The starting design is a 72-residue minibinder with two helices, modelled against LptA, a periplasmic lipopolysaccharide transport protein from Pseudoxanthomonas.

Target sequence: MSPTPRVSALLFLSLLAAGGAWAKSSDRNQPILLDSDTQEGTMDGNSTAVWQGNVTLKQGTLEISAARAELAQSNGDPSRAVFTGKQVQLKQQMDDGSWMNAAADRIDYDMNTEVIILTGNYSLKSPRGSQSGQRLVYDTRSGNMQAGGDGSRVKTVILPRGARGQTKVGEPSPVPANGDTP

Starting design: SEEEDKERSKRFRKAFKEAKKIIKELEKGGADPEIIKELYKELSEFYLILLIMMLQFFLNKARKFLKANKNQ

A model of the two together, with the target as the first chain:
Amino acid sequence: MSPTPRVSALLFLSLLAAGGAWAKSSDRNQPILLDSDTQEGTMDGNSTAVWQGNVTLKQGTLEISAARAELAQSNGDPSRAVFTGKQVQLKQQMDDGSWMNAAADRIDYDMNTEVIILTGNYSLKSPRGSQSGQRLVYDTRSGNMQAGGDGSRVKTVILPRGARGQTKVGEPSPVPANGDTP
Amino acid sequence: SEEEDKERSKRFRKAFKEAKKIIKELEKGGADPEIIKELYKELSEFYLILLIMMLQFFLNKARKFLKANKNQ
């Protein structure tokens, strides 16, 4: 075995990072910043890592904020990220300079099923329109997005083309972050 | 573009699964536990990168979803 396992994994991961993962946003290879009031557990596969209190995860203009975030482990490897709050807020600036905002009581990302699920009073907002409901599932493999289907209603607002130019929605939605400190 | 994002996303998800497989095989083969611990730490850091990418892709899809509904 020519390289050590550590060197091989680092090289492998470095090549993937160099692949320009963030090319669409001008966010480039900005550092990933994860802040919270407390952190317990480790990210080495031995336990669930938990961030609690005023949690923010940022890279460039991408930001997700929550009251709690956890990276759950399965068989020694990370398998699921869960954000919860009142509400979890997710935003990023798009290629055209506009902002996209999403919010929900809970956002899950599961590596095994490869879906993102927004649960509880979710909203999607952009200058061009919005959608809200109780449950939204995004399949990261297919790109399929399914809203509702749980008996709740989905509300969609579509702004006329002229209204976009007259935009009452010029800024990202005010963030009622997951509230102040508990 | 969306197609470039989907291909990049697929490549990263595949690479993550391959890295996990390699680490599991090294562990099963009796590699040094301290090395294995470091490799899982790097895999978890990779997971954070993948999470951010998936969140970005989700937001881009959501924007296009709202854009497609604008019609006129």

The binder's second helix lies along the target's strands, presenting Tyr47, Leu51, Ile52, Leu55, Phe58 and Leu59 to a largely hydrophobic surface. Its first helix adds salt bridges, from Arg13 and Lys17 to target Glu114 and from Lys20 to target Asp77.

None of these binders has been made or assayed, so every structure and outcome is a prediction. Each candidate is built on and compared with the template, the best design so far. Residues belong to the binder unless identified as the target's.

## Candidate 1: positions 59 and 69

With aspartate in place of Leu59 and phenylalanine in place of Asn69, the modelled interface deteriorates sharply. No reliable placement emerges. In the template, Leu59 nestles among target Leu90, Lys91, Gln92 and Met100, where burying a carboxylate is probably costly. The change at Asn69, beside target Ile158, may also contribute.

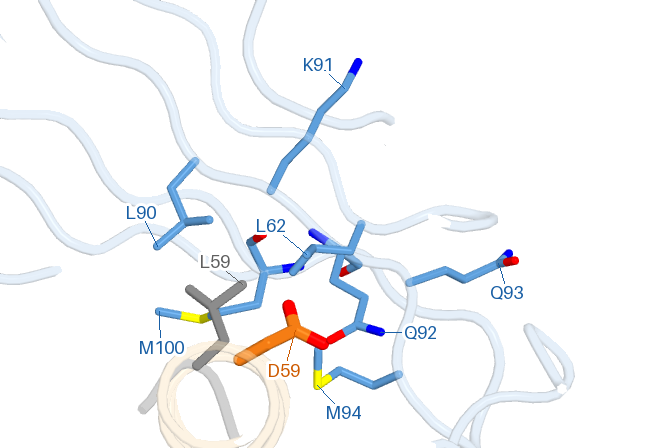
Aspartate in place of Leu59, overlaid on the template's pose near target Leu90 and Met100, with the old side chain gray, the new orange and target residues blue. In every panel, a dashed line is a polar contact in that particular model; the text follows the consensus of the predictions, so the two can differ.

## Candidate 2: positions 13, 59 and 60

Methionine in place of Arg13, serine in place of Leu59 and glutamine in place of Asn60 leave the design far behind in the prediction. Its position is again uncertain. Methionine cannot keep the salt bridge to target Glu114, and serine offers little of leucine's nonpolar surface. Asn60 only grazes target Met94.

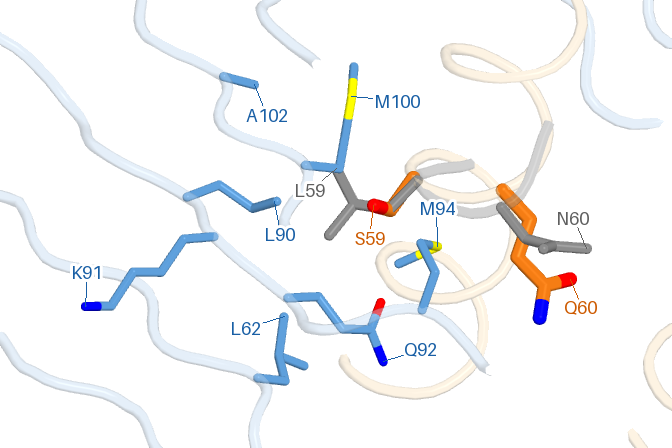
Serine in place of Leu59 and glutamine in place of Asn60, with target Leu90, Gln92 and Met94.

## Candidate 3: positions 56 and 58

Given serine in place of Gln56 and leucine in place of Phe58, the binder is predicted to bind more tightly. Gln56 rests against target Leu62 and Gln92, whereas serine hydrogen-bonds to that glutamine. Leucine keeps target Ile116 and Tyr138 but gives up the ring's other partners, including target Leu118 and Leu124. The new bond or an easier fit may outweigh those losses. Both substitutions enter the template.

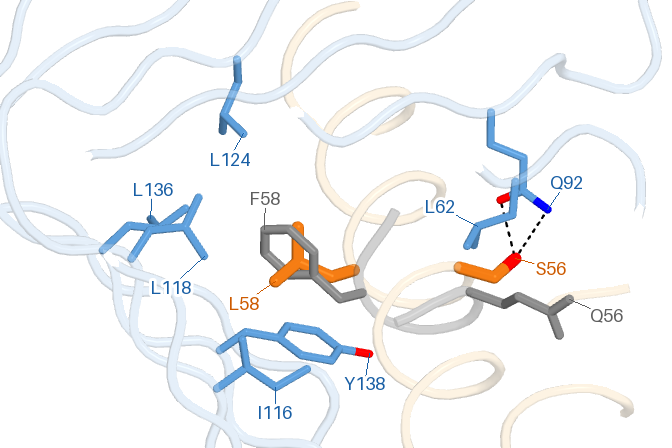
Serine in place of Gln56 and leucine in place of Phe58, with target Gln92, Ile116 and Tyr138.

## Candidate 4: positions 31, 44 and 60

Predicted binding is reduced by valine in place of Ala31, isoleucine in place of Ser44 and histidine in place of Asn60. Isoleucine reaches target Leu71 but cannot make serine's side-chain hydrogen bond, and the link to the backbone of target Met43 disappears. Histidine meets target Met94, and position 31 stays off the interface. Added packing apparently fails to repay lost polar contacts, which include Lys24's salt bridge to target Asp77.

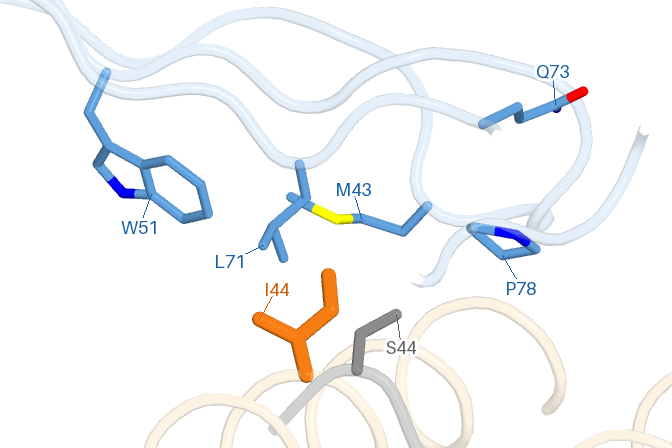
Isoleucine in place of Ser44, with target Met43 and Leu71.

## Candidate 5: positions 40, 55 and 63

Leucine in place of Tyr40, glutamate in place of Leu55 and histidine in place of Arg63 greatly reduce predicted binding. The model finds no settled arrangement. Glutamate would bring charge against target Leu90, histidine is a poor replacement in the salt bridge to target Asp96, and the ring beside target Asp44 and Gly76 is gone. Any of these could matter.

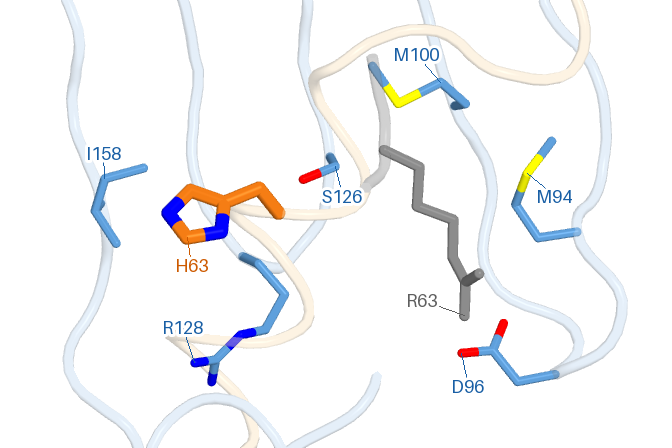
Histidine in place of Arg63, overlaid on the template's pose near target Met94 and Asp96.

## Candidate 6: positions 6 and 52

With arginine in place of both Lys6 and Ile52, the design is predicted to bind far more weakly. It has no dependable pose. Lys6 has no steady partner in the template, so suspicion falls on position 52, where a charge replaces a side chain tucked among target Ile32, Leu57, Gln59 and Leu62.

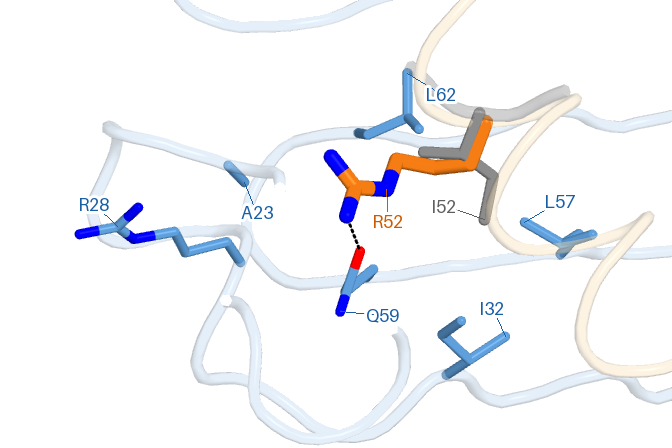
Arginine in place of Ile52, with target Arg28, Ile32, Leu57 and Leu62.

## Candidate 7: positions 47, 54 and 66

This candidate has leucine in place of Tyr47 and isoleucine in place of both Met54 and Leu66, and it comes out far behind. The prediction cannot place it with confidence. Tyr47 spreads across target Leu71, Pro78 through Ala81, Tyr109 and Met111, a pocket leucine may underfill. The isoleucines also branch close to the backbone, which suits helices less well.

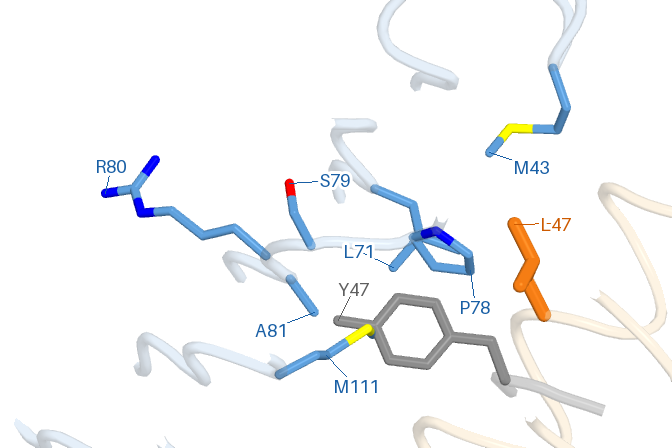
Leucine in place of Tyr47, with target Leu71, Pro78 and Met111.

## Candidate 8: positions 52 and 66

The modelled interface deteriorates markedly with arginine in place of Ile52 and phenylalanine in place of Leu66. Arginine hydrogen-bonds to target Gln59, but loses target Ile32 and Leu57 and approaches the like charge of target Arg28. Phenylalanine extends leucine's reach beyond target Gly129 and Ser130 to target Leu124, Ser126 and Gln131. That wider footprint seems unable to offset the misplaced charge.

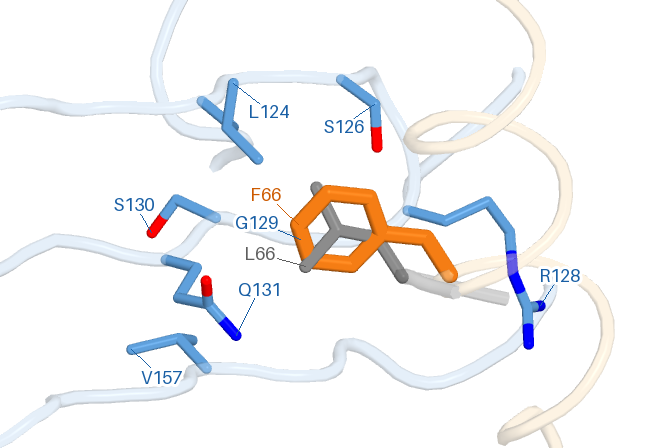
Phenylalanine in place of Leu66, with target Leu124, Gly129 and Ser130.

## Candidate 9: positions 42 and 58

Tryptophan in place of Glu42 and valine in place of Leu58 reduce predicted binding severely. Glutamate only brushes target Leu13, while tryptophan lies against target Ser8, Leu11 and Phe12. Valine retains target Ile116 and Tyr138. Elsewhere, Lys17 loses its salt bridge to target Glu114, but the contacts do not readily explain so large a drop.

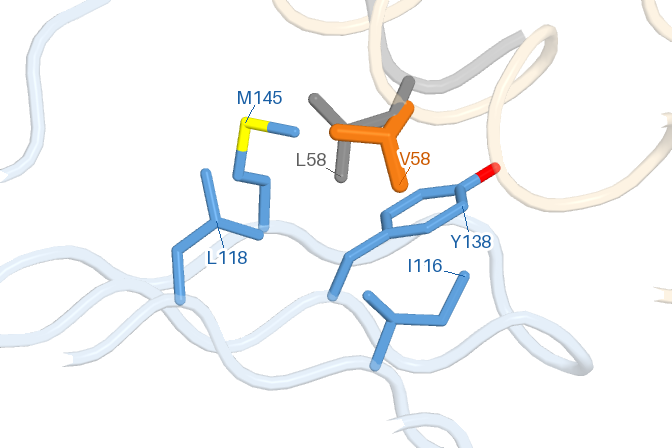
Valine in place of Leu58, with target Ile116 and Tyr138.

## Candidate 10: positions 13 and 20

With isoleucine in place of Arg13 and leucine in place of Lys20, the binder falls far behind in the prediction. The new side chains still touch target Glu114 and Asp77, respectively, but both salt bridges vanish. Tyr47 also slips away from target Pro78. These acidic sites appear to need a complementary charge as well as contact.

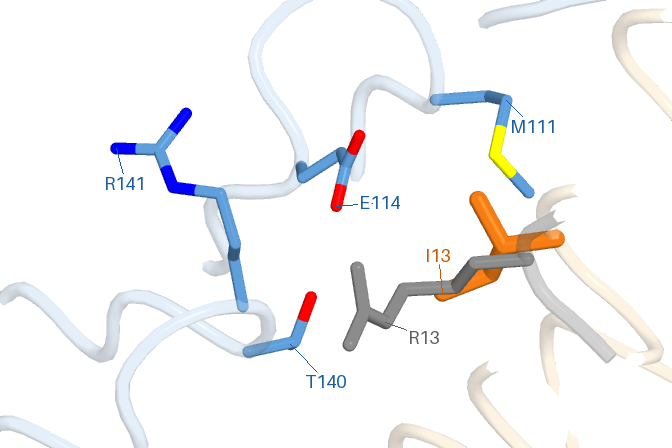
Isoleucine in place of Arg13, with target Glu114 and Arg141.

## Candidate 11: positions 15 and 63

Tryptophan in place of Ala15 and isoleucine in place of Arg63 give much weaker predicted binding. No convincing complex forms in the model. Alanine only skims target Leu16, and a large ring might crowd that spot. Isoleucine cannot pair with target Asp96 as arginine does.

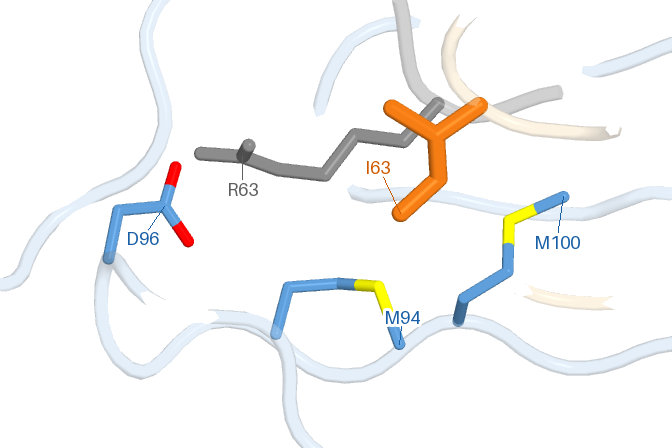
Isoleucine in place of Arg63, with target Met94 and Asp96.

## Candidate 12: positions 62 and 65

With phenylalanine in place of Ala62 and valine in place of Phe65, the modelled interface deteriorates greatly. Alanine touches target Leu124, and the new ring adds neighbours including target Met100, Gln131 and Met145. Valine loses the old ring's faint contact with target Gln131 and Thr156. Crowding at position 62 is possible, though the contacts leave the cause open.

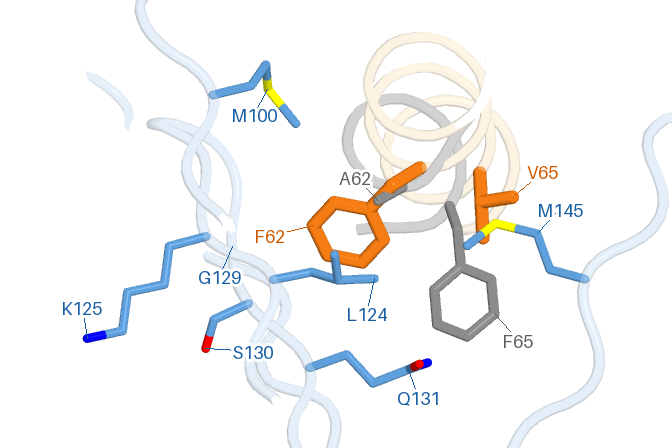
Phenylalanine in place of Ala62 and valine in place of Phe65, with target Leu124, Gln131 and Met145.

## Candidate 13: positions 22, 47 and 54

With lysine in place of Ile22, phenylalanine in place of Tyr47 and histidine in place of Met54, the modelled interface improves. Lysine reaches target Phe12 from a previously idle position. Phenylalanine fills the same pocket as tyrosine without its hydrogen bonds to the target backbone, suggesting that the ring matters more than the hydroxyl. Histidine stays against target Thr140 and turns methionine's contact with target Tyr109 into a hydrogen bond. Ser9 also gains a bond to the backbone of target Thr140. The substitutions share the credit, and all join the template.

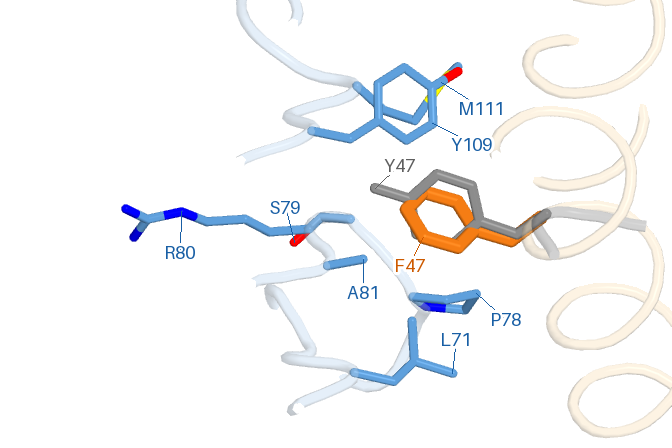
Phenylalanine in place of Tyr47, with target Leu71, Pro78, Tyr109 and Met111.

## Candidate 14: positions 6, 52 and 66

Arginine in place of both Lys6 and Ile52, with phenylalanine in place of Leu66, comes out behind in the prediction. Position 6 keeps its contact with target Ser142, and phenylalanine again spreads widely, now reaching target Met100. Arg52 bonds to target Gln59 but once more abandons target Ile32 and Leu57, making lost hydrophobic packing a plausible cause.

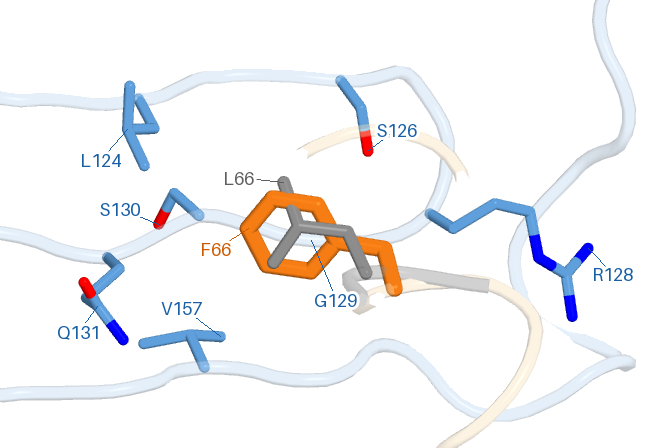
Phenylalanine in place of Leu66, with target Leu124, Ser126 and Gln131.

## Candidate 15: positions 2, 24 and 48

The binder is predicted to bind more weakly with phenylalanine in place of Glu2, glutamate in place of Lys24 and isoleucine in place of Leu48. Lysine forms a salt bridge with target Asp77 and a hydrogen bond to the backbone of target Asn75. Glutamate loses both and sets acid beside acid, the likeliest penalty. Phenylalanine finds no steady partner, while isoleucine keeps target Met43 and adds target Ile32.

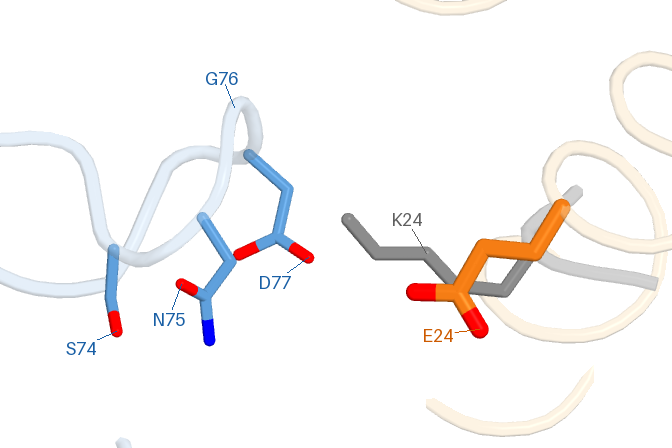
Glutamate in place of Lys24, with target Asn75 and Asp77.

## Candidate 16: positions 35, 54 and 61

Predicted binding is strongly reduced by tryptophan in place of Ile35, leucine in place of His54 and histidine in place of Lys61. Tryptophan newly engages target Pro3 and Pro5. Leucine touches target Tyr109 but cannot hydrogen-bond to it. His61 bonds to target Tyr138, giving up lysine's bond to the backbone of target Gly143 and its contact with target Met145. Lys17 also loses target Glu114, so a disrupted polar network may be responsible.

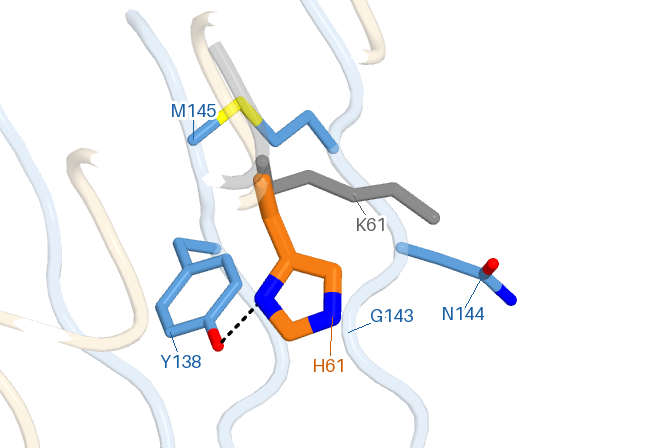
Histidine in place of Lys61, with target Tyr138, Gly143 and Met145.

## Candidate 17: positions 51, 58 and 65

With aspartate in place of Leu51, phenylalanine in place of Leu58 and leucine in place of Phe65, the modelled interface deteriorates drastically. The binder's placement is unresolved. The starting design accommodates Phe58, and Phe65 contacts only target Thr156. Aspartate is therefore the main suspect, since it would put charge against the rings of target Phe83 and Tyr109.

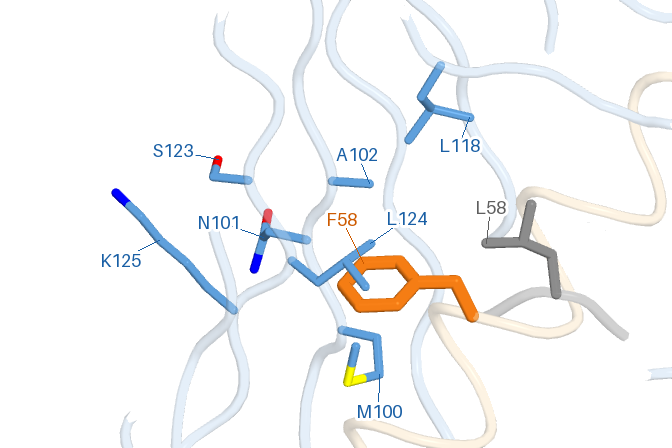
Phenylalanine in place of Leu58, overlaid on the template's pose near target Leu118 and Leu124.

## Candidate 18: positions 57 and 63

Threonine in place of Phe57 and glutamate in place of Arg63 reduce predicted binding. Position 57 merely grazes target Tyr138 either way. Glutamate stays against target Met94 but loses target Met100 and faces target Asp96 with a like charge. Replacing a salt bridge with repulsion probably accounts for the decline.

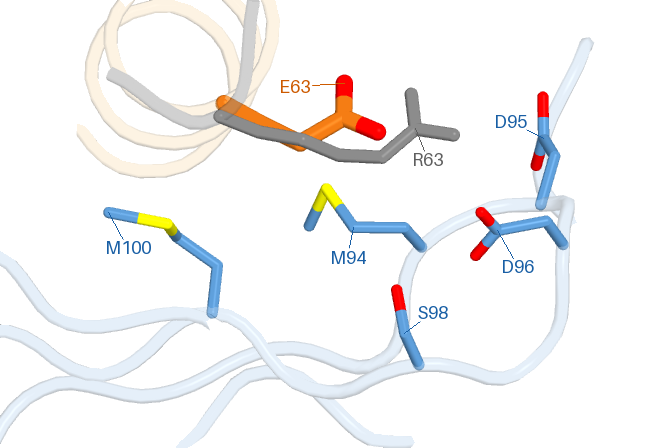
Glutamate in place of Arg63, with target Met94, Asp96 and Met100.

## The resulting design

The best design overall is candidate 13, carrying Lys22, Phe47, His54, Ser56 and Leu58. It comes out far ahead of the starting design in the prediction, with a confidently modelled interface.

Final sequence: SEEEDKERSKRFRKAFKEAKKKIKELEKGGADPEIIKELYKELSEFFLILLIMHLSFLLNKARKFLKANKNQ

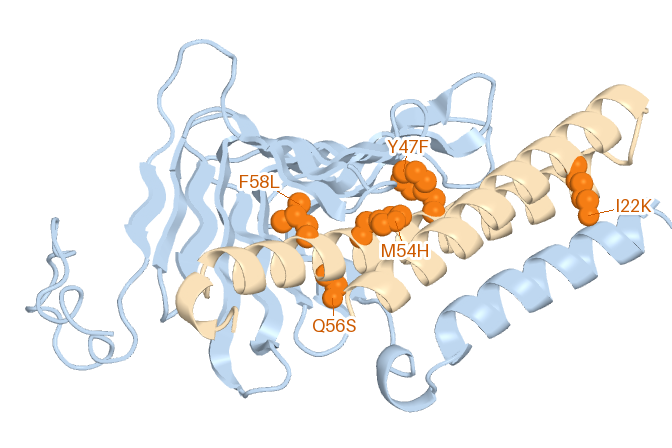
The final complex, with the target pale blue, the binder pale orange and side chains that differ from the start as orange spheres.

## What this target wants

Because substitutions are tested in groups, preferences at single positions remain inferences. The predictions favor a hydrophobic face on the second helix: an aromatic ring at 47, isoleucine at 52 and leucines at 51, 55, 58 and 59. Every candidate that puts a charge at 51, 52, 55 or 59 falls behind.

Around that face, they favor hydrogen-bonding side chains: Ser44 for the backbone of target Met43, His54 for target Tyr109, Ser56 for target Gln92 and Lys61 for the backbone of target Gly143. The target's acids call for positive partners, with Arg13 and Lys17 at target Glu114, Lys20 and Lys24 at target Asp77, and Arg63 at target Asp96.

The predictions argue against neutralizing or reversing these charges, and against adding bulk simply to touch more surface. Candidates with new rings at 35, 42, 62 or 66 gain contacts there, yet none is predicted to bind more tightly than its template.